Nanobody substitutions against a toprim domain-containing protein

The target is a toprim domain-containing protein from Erysipelotrichales, possibly a single domain of it. Its site combines helices, loops and a little strand, offering many charged and polar groups.

Target sequence: MKNNNSRTLHVFESTIDLLSYLTLEKRKDSIFHRDNYLSIDGATLIGKSITNSTLPVALDHFLNKNDIRTIKLHLDNDRAGKDTTKIIYHHLHEQYEIQDCSPKKYKDVNEQLVKTDVKNHQIRIQ

Starting nanobody (VHH): QVQLVETGGGLVQPGGSLKLSCAASGSISSFKAVGWYRQAPGKQRELVATMRLLRPPYSEDSVKGRFTISRDNAKNTVYLQMNSLKPEDTAVYYCNAWALGGGVVDYWGQGTQVTVSS

The predicted pose of the binder on its target:
Amino acid sequence: MKNNNSRTLHVFESTIDLLSYLTLEKRKDSIFHRDNYLSIDGATLIGKSITNSTLPVALDHFLNKNDIRTIKLHLDNDRAGKDTTKIIYHHLHEQYEIQDCSPKKYKDVNEQLVKTDVKNHQIRIQ
Amino acid sequence: QVQLVETGGGLVQPGGSLKLSCAASGSISSFKAVGWYRQAPGKQRELVATMRLLRPPYSEDSVKGRFTISRDNAKNTVYLQMNSLKPEDTAVYYCNAWALGGGVVDYWGQGTQVTVSS
Repeated sequence: MKNNNSRTLHVFESTIDLLSYLTLEKRKDSIFHRDNYLSIDGATLIGKSITNSTLPVALDHFLNKNDIRTIKLHLDNDRAGKDTTKIIYHHLHEQYEIQDCSPKKYKDVNEQLVKTDVKNHQIRIQ
Repeated sequence: QVQLVETGGGLVQPGGSLKLSCAASGSISSFKAVGWYRQAPGKQRELVATMRLLRPPYSEDSVKGRFTISRDNAKNTVYLQMNSLKPEDTAVYYCNAWALGGGVVDYWGQGTQVTVSS
């Protein structure tokens, strides 16, 4: 999902997390999703060394075709997501402003959406 | 502070060519990206082409194959070669450059008018 008027890119581990994020943002009464949004469709563990790691292909291709300044990472709150965050930071921090926006209380953005829906339903019934 | 000044705009017939220049008042070799944007009347500013450190040059699909971004670090100048111009290319063209340095620092030129008309 691309917006040429924004230089901010949000990166997600999966399409469902991306869509969950957009749903949560719409509930905040935001005017619109004004940024760029990308799913990298997976995560990578750091093997022998982070210097042997490579940037996710989808992210690399997106950055080649877009004028991005700020990258906001919404990867899963698990080892694979944290390793992927480290890989992205290692390769890009001298070229881009990188922000780790991964969920803190939930394993991923989709879990955050689902548990927020349950709380909102309980509030309306109670 | 770095100043960017665009030149080379003007009136040109469809199918014609122009080369825009963007002169910087300081070194452009340290910028993370340089680029060209355009804004037609009543429309939002849109990216035309960009050249980022350590990445290949990029042009938007609407101008791909017709427009080419380049730079001359010795002259602190960024170029946009525009070929096969169409009336829909009519816009004010802006040079942009940005760097990291305690935050994102963004520089814009004042723009140069390009008009493609018979």

The site spans target Asn5 and Arg7, much of Asp60 to Arg69, and Leu92 to Glu97. Numbering is sequential along each chain, not an antibody scheme. All structures and binding outcomes here are computed, not measured. Each step makes substitutions in the parent, the best binder so far.

1. What follows from changing tyrosine 58 to glutamine in CDR2, where the tyrosine hydrogen-bonds to target Lys2 and rests against Lys65? Prediction: The substitution is expected to help, and this design becomes the parent. Gln58 hydrogen-bonds to the backbone of target Lys65 and touches Asn66. Binder Arg52 trades its bonds to target Asp67, Ile68 and Tyr96 for the backbones of Leu63 and Asn64, so the smaller side chain may let CDR2 settle differently.

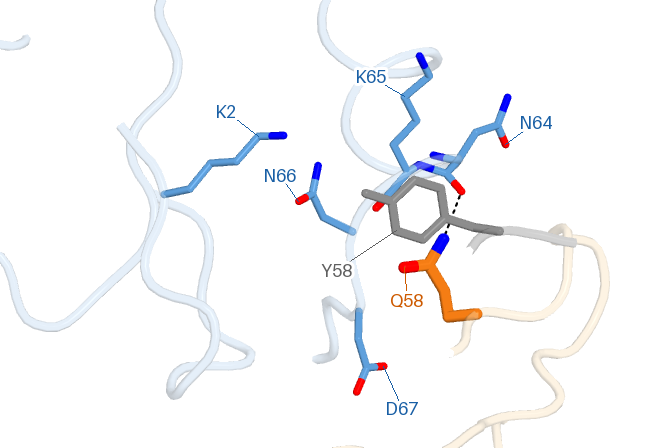
Tyrosine 58 to glutamine near target Lys2, Lys65 and Asn66, with the old side chain gray, the new one orange and target residues blue. Here and below, any dashes link polar atoms that lie close in one sampled model; the description keeps to bonds found in a majority of the models.

2. Lys32 in CDR1 touches target Glu94 and bonds to its backbone, while Gln58 bonds to the target Lys65 backbone. How do lysine 32 to arginine and glutamine 58 to tyrosine fare? Prediction: Predicted binding is reduced, and the parent stays. Arg32 keeps its backbone bond, but Tyr58 only leans on Lys65. Reversing step 1 plausibly explains the loss, though arginine may contribute.

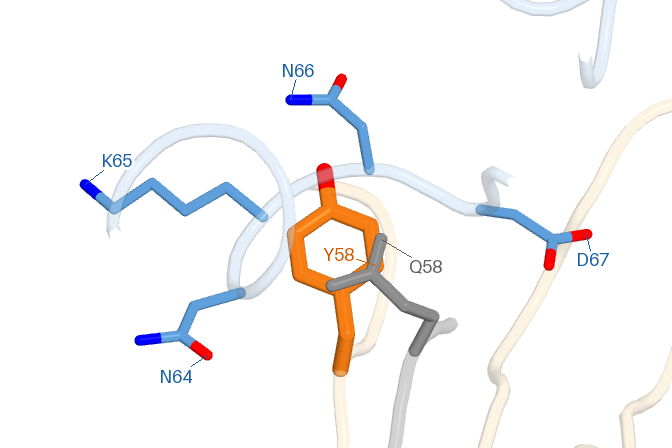
Glutamine 58 to tyrosine beside target Asn64 to Asp67.

3. Leu54 in CDR2 lies against target Gln95. What does leucine 54 to tyrosine do? Prediction: It is predicted to be tolerated, with little difference, and is not kept. The ring also reaches target Glu94, while binder Asn96 loses its bond to target Arg7. The extra surface apparently brings no net benefit.

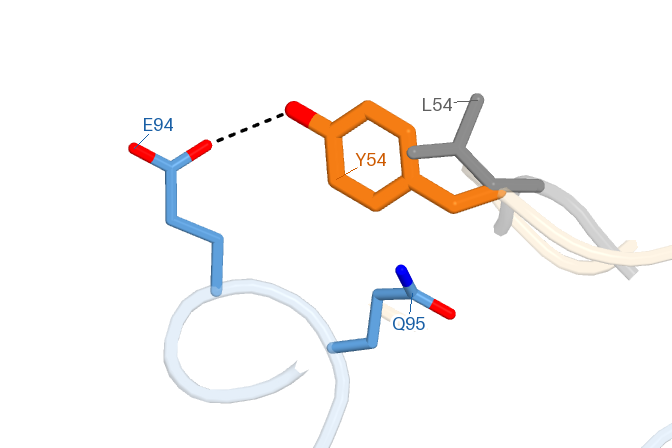
Leucine 54 to tyrosine beside target Glu94 and Gln95.

4. Leu100 in CDR3 contacts target Tyr96 and Glu97. What is the effect of leucine 100 to isoleucine? Prediction: It is predicted to destabilize the complex greatly and is dropped. No reliable binding arrangement emerges. Branching nearer the backbone might disturb the loop in this particular parent, but there are no contacts to confirm that.

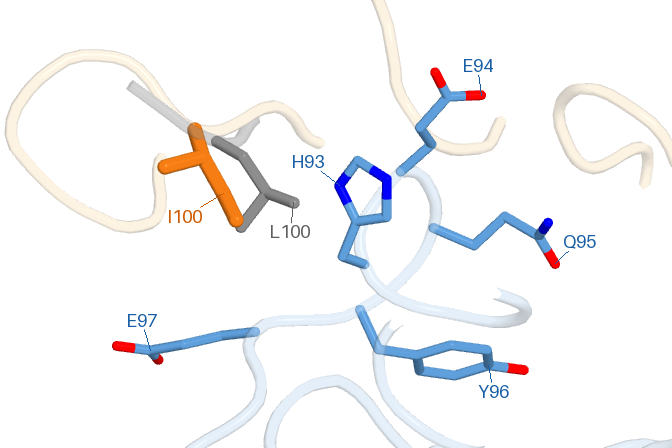
Leucine 100 to isoleucine beside target His93 to Glu97.

5. What happens with lysine 32 to arginine, arginine 52 to tyrosine and arginine 55 to leucine? Lys32 holds target Glu94. In CDR2, Arg52 bonds to the backbones of target Leu63, Asn64 and Asn66, while Arg55 forms a salt bridge with target Asp60 and bonds to Asn64, Gln95 and Tyr96. Prediction: The set is predicted to be severely damaging, and the parent stands. The binder cannot be placed with confidence. Neither tyrosine nor leucine can reproduce arginine's charge and multiple hydrogen bonds, a likely cause, though no substitution is isolated.

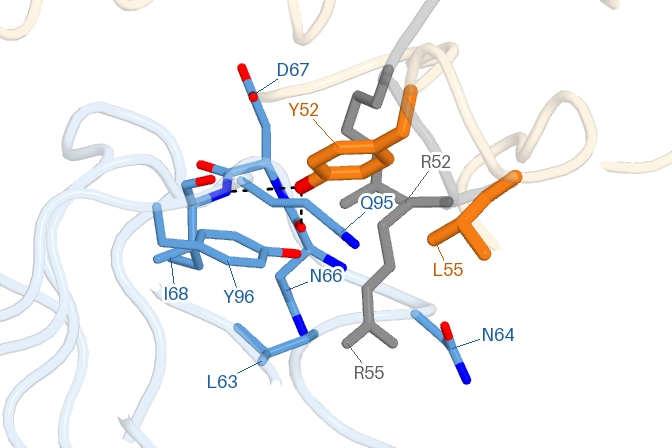
Arginine 55 to leucine and arginine 52 to tyrosine near target Leu63, Asn64, Asn66 and Tyr96.

6. Thr50 in CDR2 grazes target Asp67, Arg52 grips the target backbone, and Leu100 meets target Tyr96 and Glu97. What comes of threonine 50 to glutamate, arginine 52 to valine and leucine 100 to histidine? Prediction: Predicted binding is sharply reduced, so none is kept. The complex has no dependable structure. Glutamate may repel Asp67, and valine's side chain cannot donate hydrogen bonds.

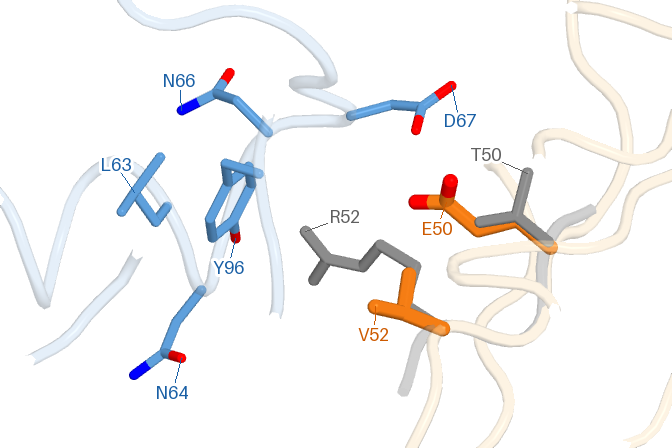
Arginine 52 to valine and threonine 50 to glutamate, overlaid on the parent's pose near target Leu63, Asn64 and Asp67.

7. In CDR3, Asn96 bonds to target Arg7, and Val104 touches target Arg69 and Glu97. How do asparagine 96 to tryptophan and valine 104 to glutamate fare? Prediction: They are expected to hurt badly and are discarded. The binder's placement becomes uncertain. Tryptophan may crowd Arg7, and glutamate, although it could pair with Arg69, may be repelled by Glu97.

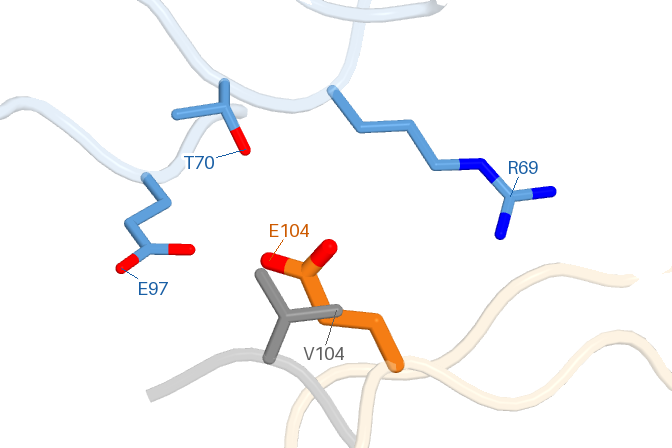
Valine 104 to glutamate beside target Arg69, Thr70 and Glu97.

8. Lys32 engages target Glu94, while Leu53 in CDR2 only brushes target Gln95. What about lysine 32 to arginine with leucine 53 to arginine? Prediction: The pair is predicted to be very damaging, leaving the parent in place. With no trustworthy pose, contacts cannot explain why. Another positive charge next to binder Arg52 and Arg55 might unsettle CDR2.

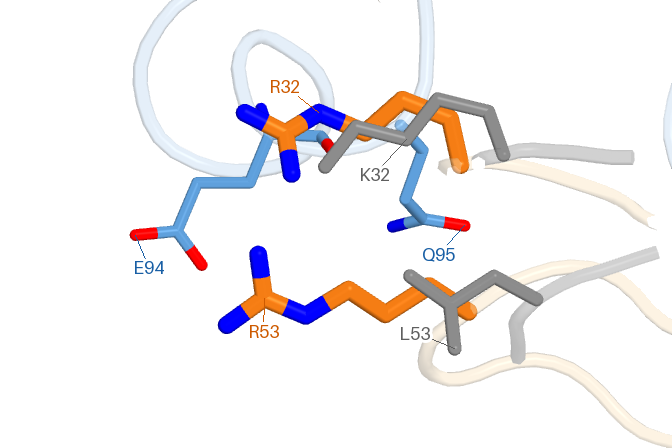
Lysine 32 to arginine and leucine 53 to arginine near target Glu94 and Gln95.

9. What results from lysine 32 to histidine, glutamine 58 to leucine and leucine 100 to isoleucine? The old residues meet, respectively, target Glu94, Lys65 with Asn66, and Tyr96 with Glu97. Prediction: Predicted binding is greatly improved, and all three enter the parent. His32 keeps the Glu94 backbone bond and touches target Gln95, Leu58 lies along target Lys65, Asn66 and Asp67, and Ile100 retains leucine's partners. Broader packing at 58 may help, but the credit cannot be divided. Ile100 alone is unfavorable in step 4, so its effect seems to depend on context.

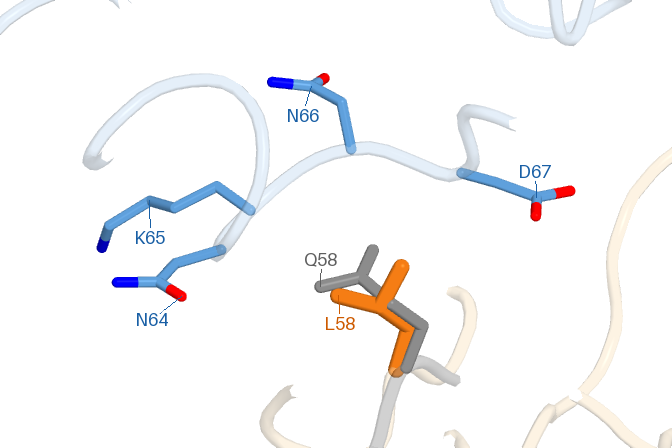
Glutamine 58 to leucine beside target Asn64 to Asp67.

10. Leu54 touches target Gln95, and Gly101 in CDR3 has no consistent partner. What do leucine 54 to tyrosine and glycine 101 to arginine do? Prediction: They are predicted to be advantageous, and both carry forward. Tyr54 still touches Gln95, Arg101 finds no lasting partner, and binder Ile100 loses target Glu97. These contacts do not explain the gain. Arginine might restrain the loop or complement nearby acidic residues, but it is not tested alone.

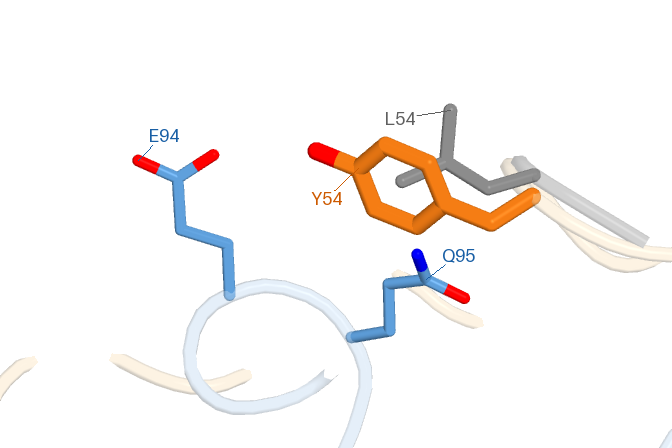
Leucine 54 to tyrosine near target Glu94 and Gln95.

11. Ile100 rests on target Tyr96. What does isoleucine 100 to leucine change? Prediction: Predicted binding is essentially unchanged, and the parent keeps isoleucine. Leucine touches target Glu94 and Glu97 as well as Tyr96. This parent seems to accommodate either isomer, with no reward for the added contacts.

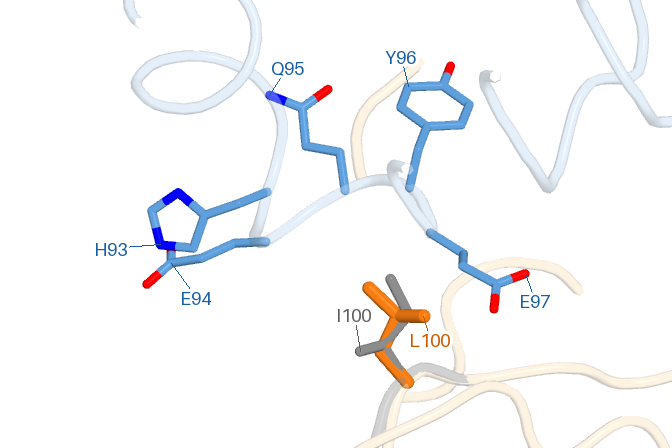
Isoleucine 100 to leucine beside target His93 to Glu97.

12. How do tyrosine 54 to methionine, leucine 58 to asparagine and isoleucine 100 to alanine fare? The old side chains cover target Gln95, Lys65 to Asp67, and Tyr96, respectively. Prediction: They are predicted to destabilize the complex strongly and are not adopted. No convincing pose is found. Losing nonpolar surface at several places may be responsible.

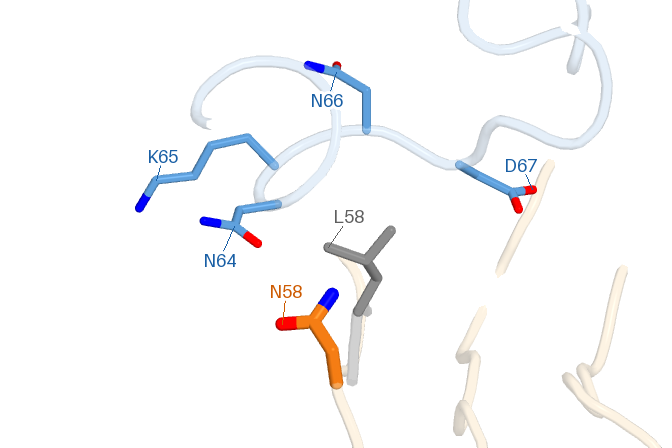
Leucine 58 to asparagine, overlaid on the parent's pose beside target Asn64 to Asp67.

13. Arg52 bonds to the target backbone at Leu63, Asn64 and Asn66, and Leu58 covers target Lys65 to Asp67. What follows from arginine 52 to serine with leucine 58 to tyrosine? Prediction: The pair is expected to hurt greatly, so the parent remains. Ser52 has no stable contact, Tyr58 touches only Lys65, and binder His32 loses target Glu94 and Gln95. New framework contacts, including a salt bridge from binder Glu60 to target Lys2, apparently cannot make up for the loosened CDRs.

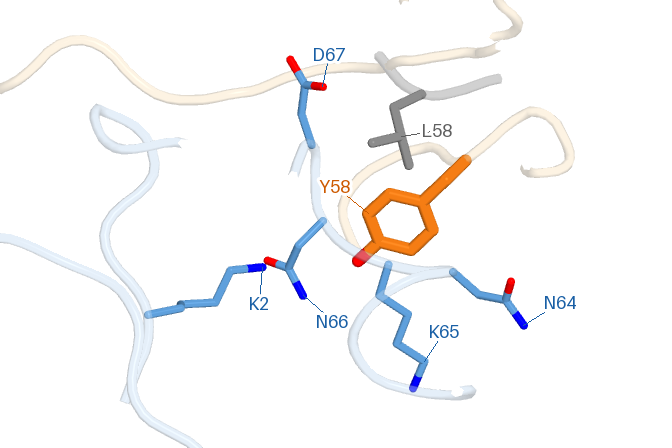
Leucine 58 to tyrosine near target Lys2 and Asn64 to Asp67.

14. What about arginine 52 to asparagine, leucine 58 to lysine and aspartate 106 to serine? Arg52 and Leu58 together hold target Leu63 to Asp67, and Asp106 in CDR3 forms salt bridges with target Arg7 and Arg69. Prediction: Predicted binding is much reduced, and the set is dropped. The binding geometry is unresolved. Asparagine probably lacks arginine's reach, lysine brings positive charge near target Lys65, and serine cannot form salt bridges. Any of these could matter.

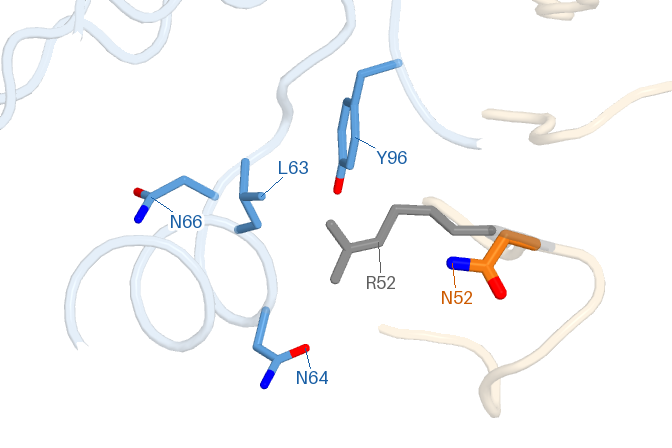
Arginine 52 to asparagine, overlaid on the parent's pose near target Leu63, Asn64, Asn66 and Tyr96.

15. Leu58 lines target Lys65 to Asp67, Asn96 bonds to target Arg7, and Trp98 in CDR3 lies against target Arg69. What comes of leucine 58 to arginine, asparagine 96 to leucine and tryptophan 98 to phenylalanine? Prediction: They are predicted to be highly damaging and are rejected. The modelled complex is too uncertain to interpret. Repulsion from Lys65, a lost hydrogen bond and a smaller ring against Arg69 are all possible causes.

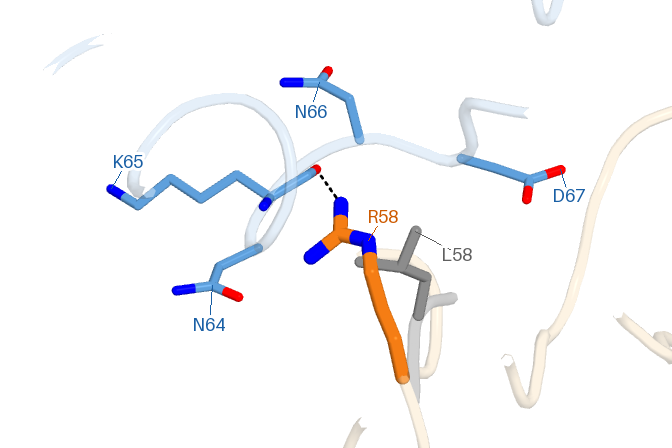
Leucine 58 to arginine beside target Asn64 to Asp67.

16. Tyr54 rests on target Gln95, and Leu58 on target Lys65 to Asp67. What do tyrosine 54 to serine and leucine 58 to isoleucine do? Prediction: Predicted binding is greatly reduced, and the parent is retained. Ser54 hydrogen-bonds to Gln95, while Ile58 touches target Asn64 instead of Asp67. Binder Arg52 shifts among backbone partners, and framework Gln44 and Arg45 lose target Asn5. The altered shapes may displace the binder, though neither substitution is isolated.

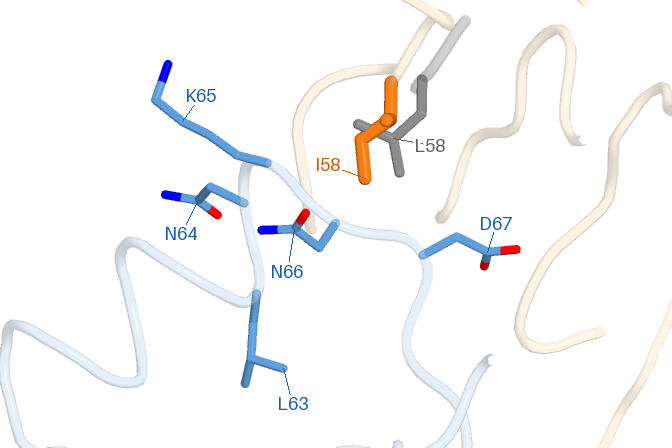
Leucine 58 to isoleucine beside target Leu63 to Asp67.

The best design comes from step 10. It differs from the start by His32, Tyr54, Leu58, Ile100 and Arg101, with greatly improved predicted binding and a confidently modelled interface.

Final nanobody: QVQLVETGGGLVQPGGSLKLSCAASGSISSFHAVGWYRQAPGKQRELVATMRLYRPPLSEDSVKGRFTISRDNAKNTVYLQMNSLKPEDTAVYYCNAWAIRGGVVDYWGQGTQVTVSS

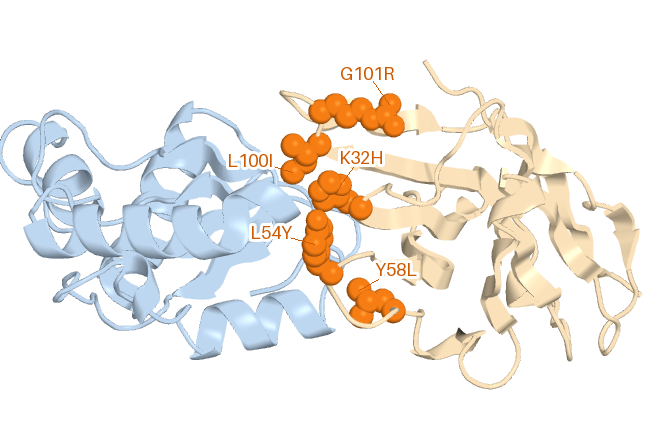
The final complex, with the target pale blue, the binder pale orange and side chains that differ from the start as orange spheres.

The predictions favor a binder that keeps long, positive hydrogen-bond donors in CDR2: Arg52 for the target backbone around Asn64, and Arg55 for target Asp60 and its polar surroundings. In CDR3, polar Asn96, aromatic Trp98, nonpolar Val104 and acidic Asp106 meet target Arg7 and Arg69. Support for all of these comes from modelled contacts and combined substitutions, so their individual weights are uncertain.

Around them, the predictions favor leucine at 58 along target Lys65 to Asp67, together with histidine at 32 by target Glu94, and Tyr54 paired with Arg101. In that setting, position 100 accepts leucine or isoleucine against target Tyr96. The predictions argue against tyrosine at 58, and against combinations that remove the CDR2 arginines, put positive charge at 53 or 58, shrink the side chains at 54 or 100, or disturb the partners of target Arg7 and Arg69.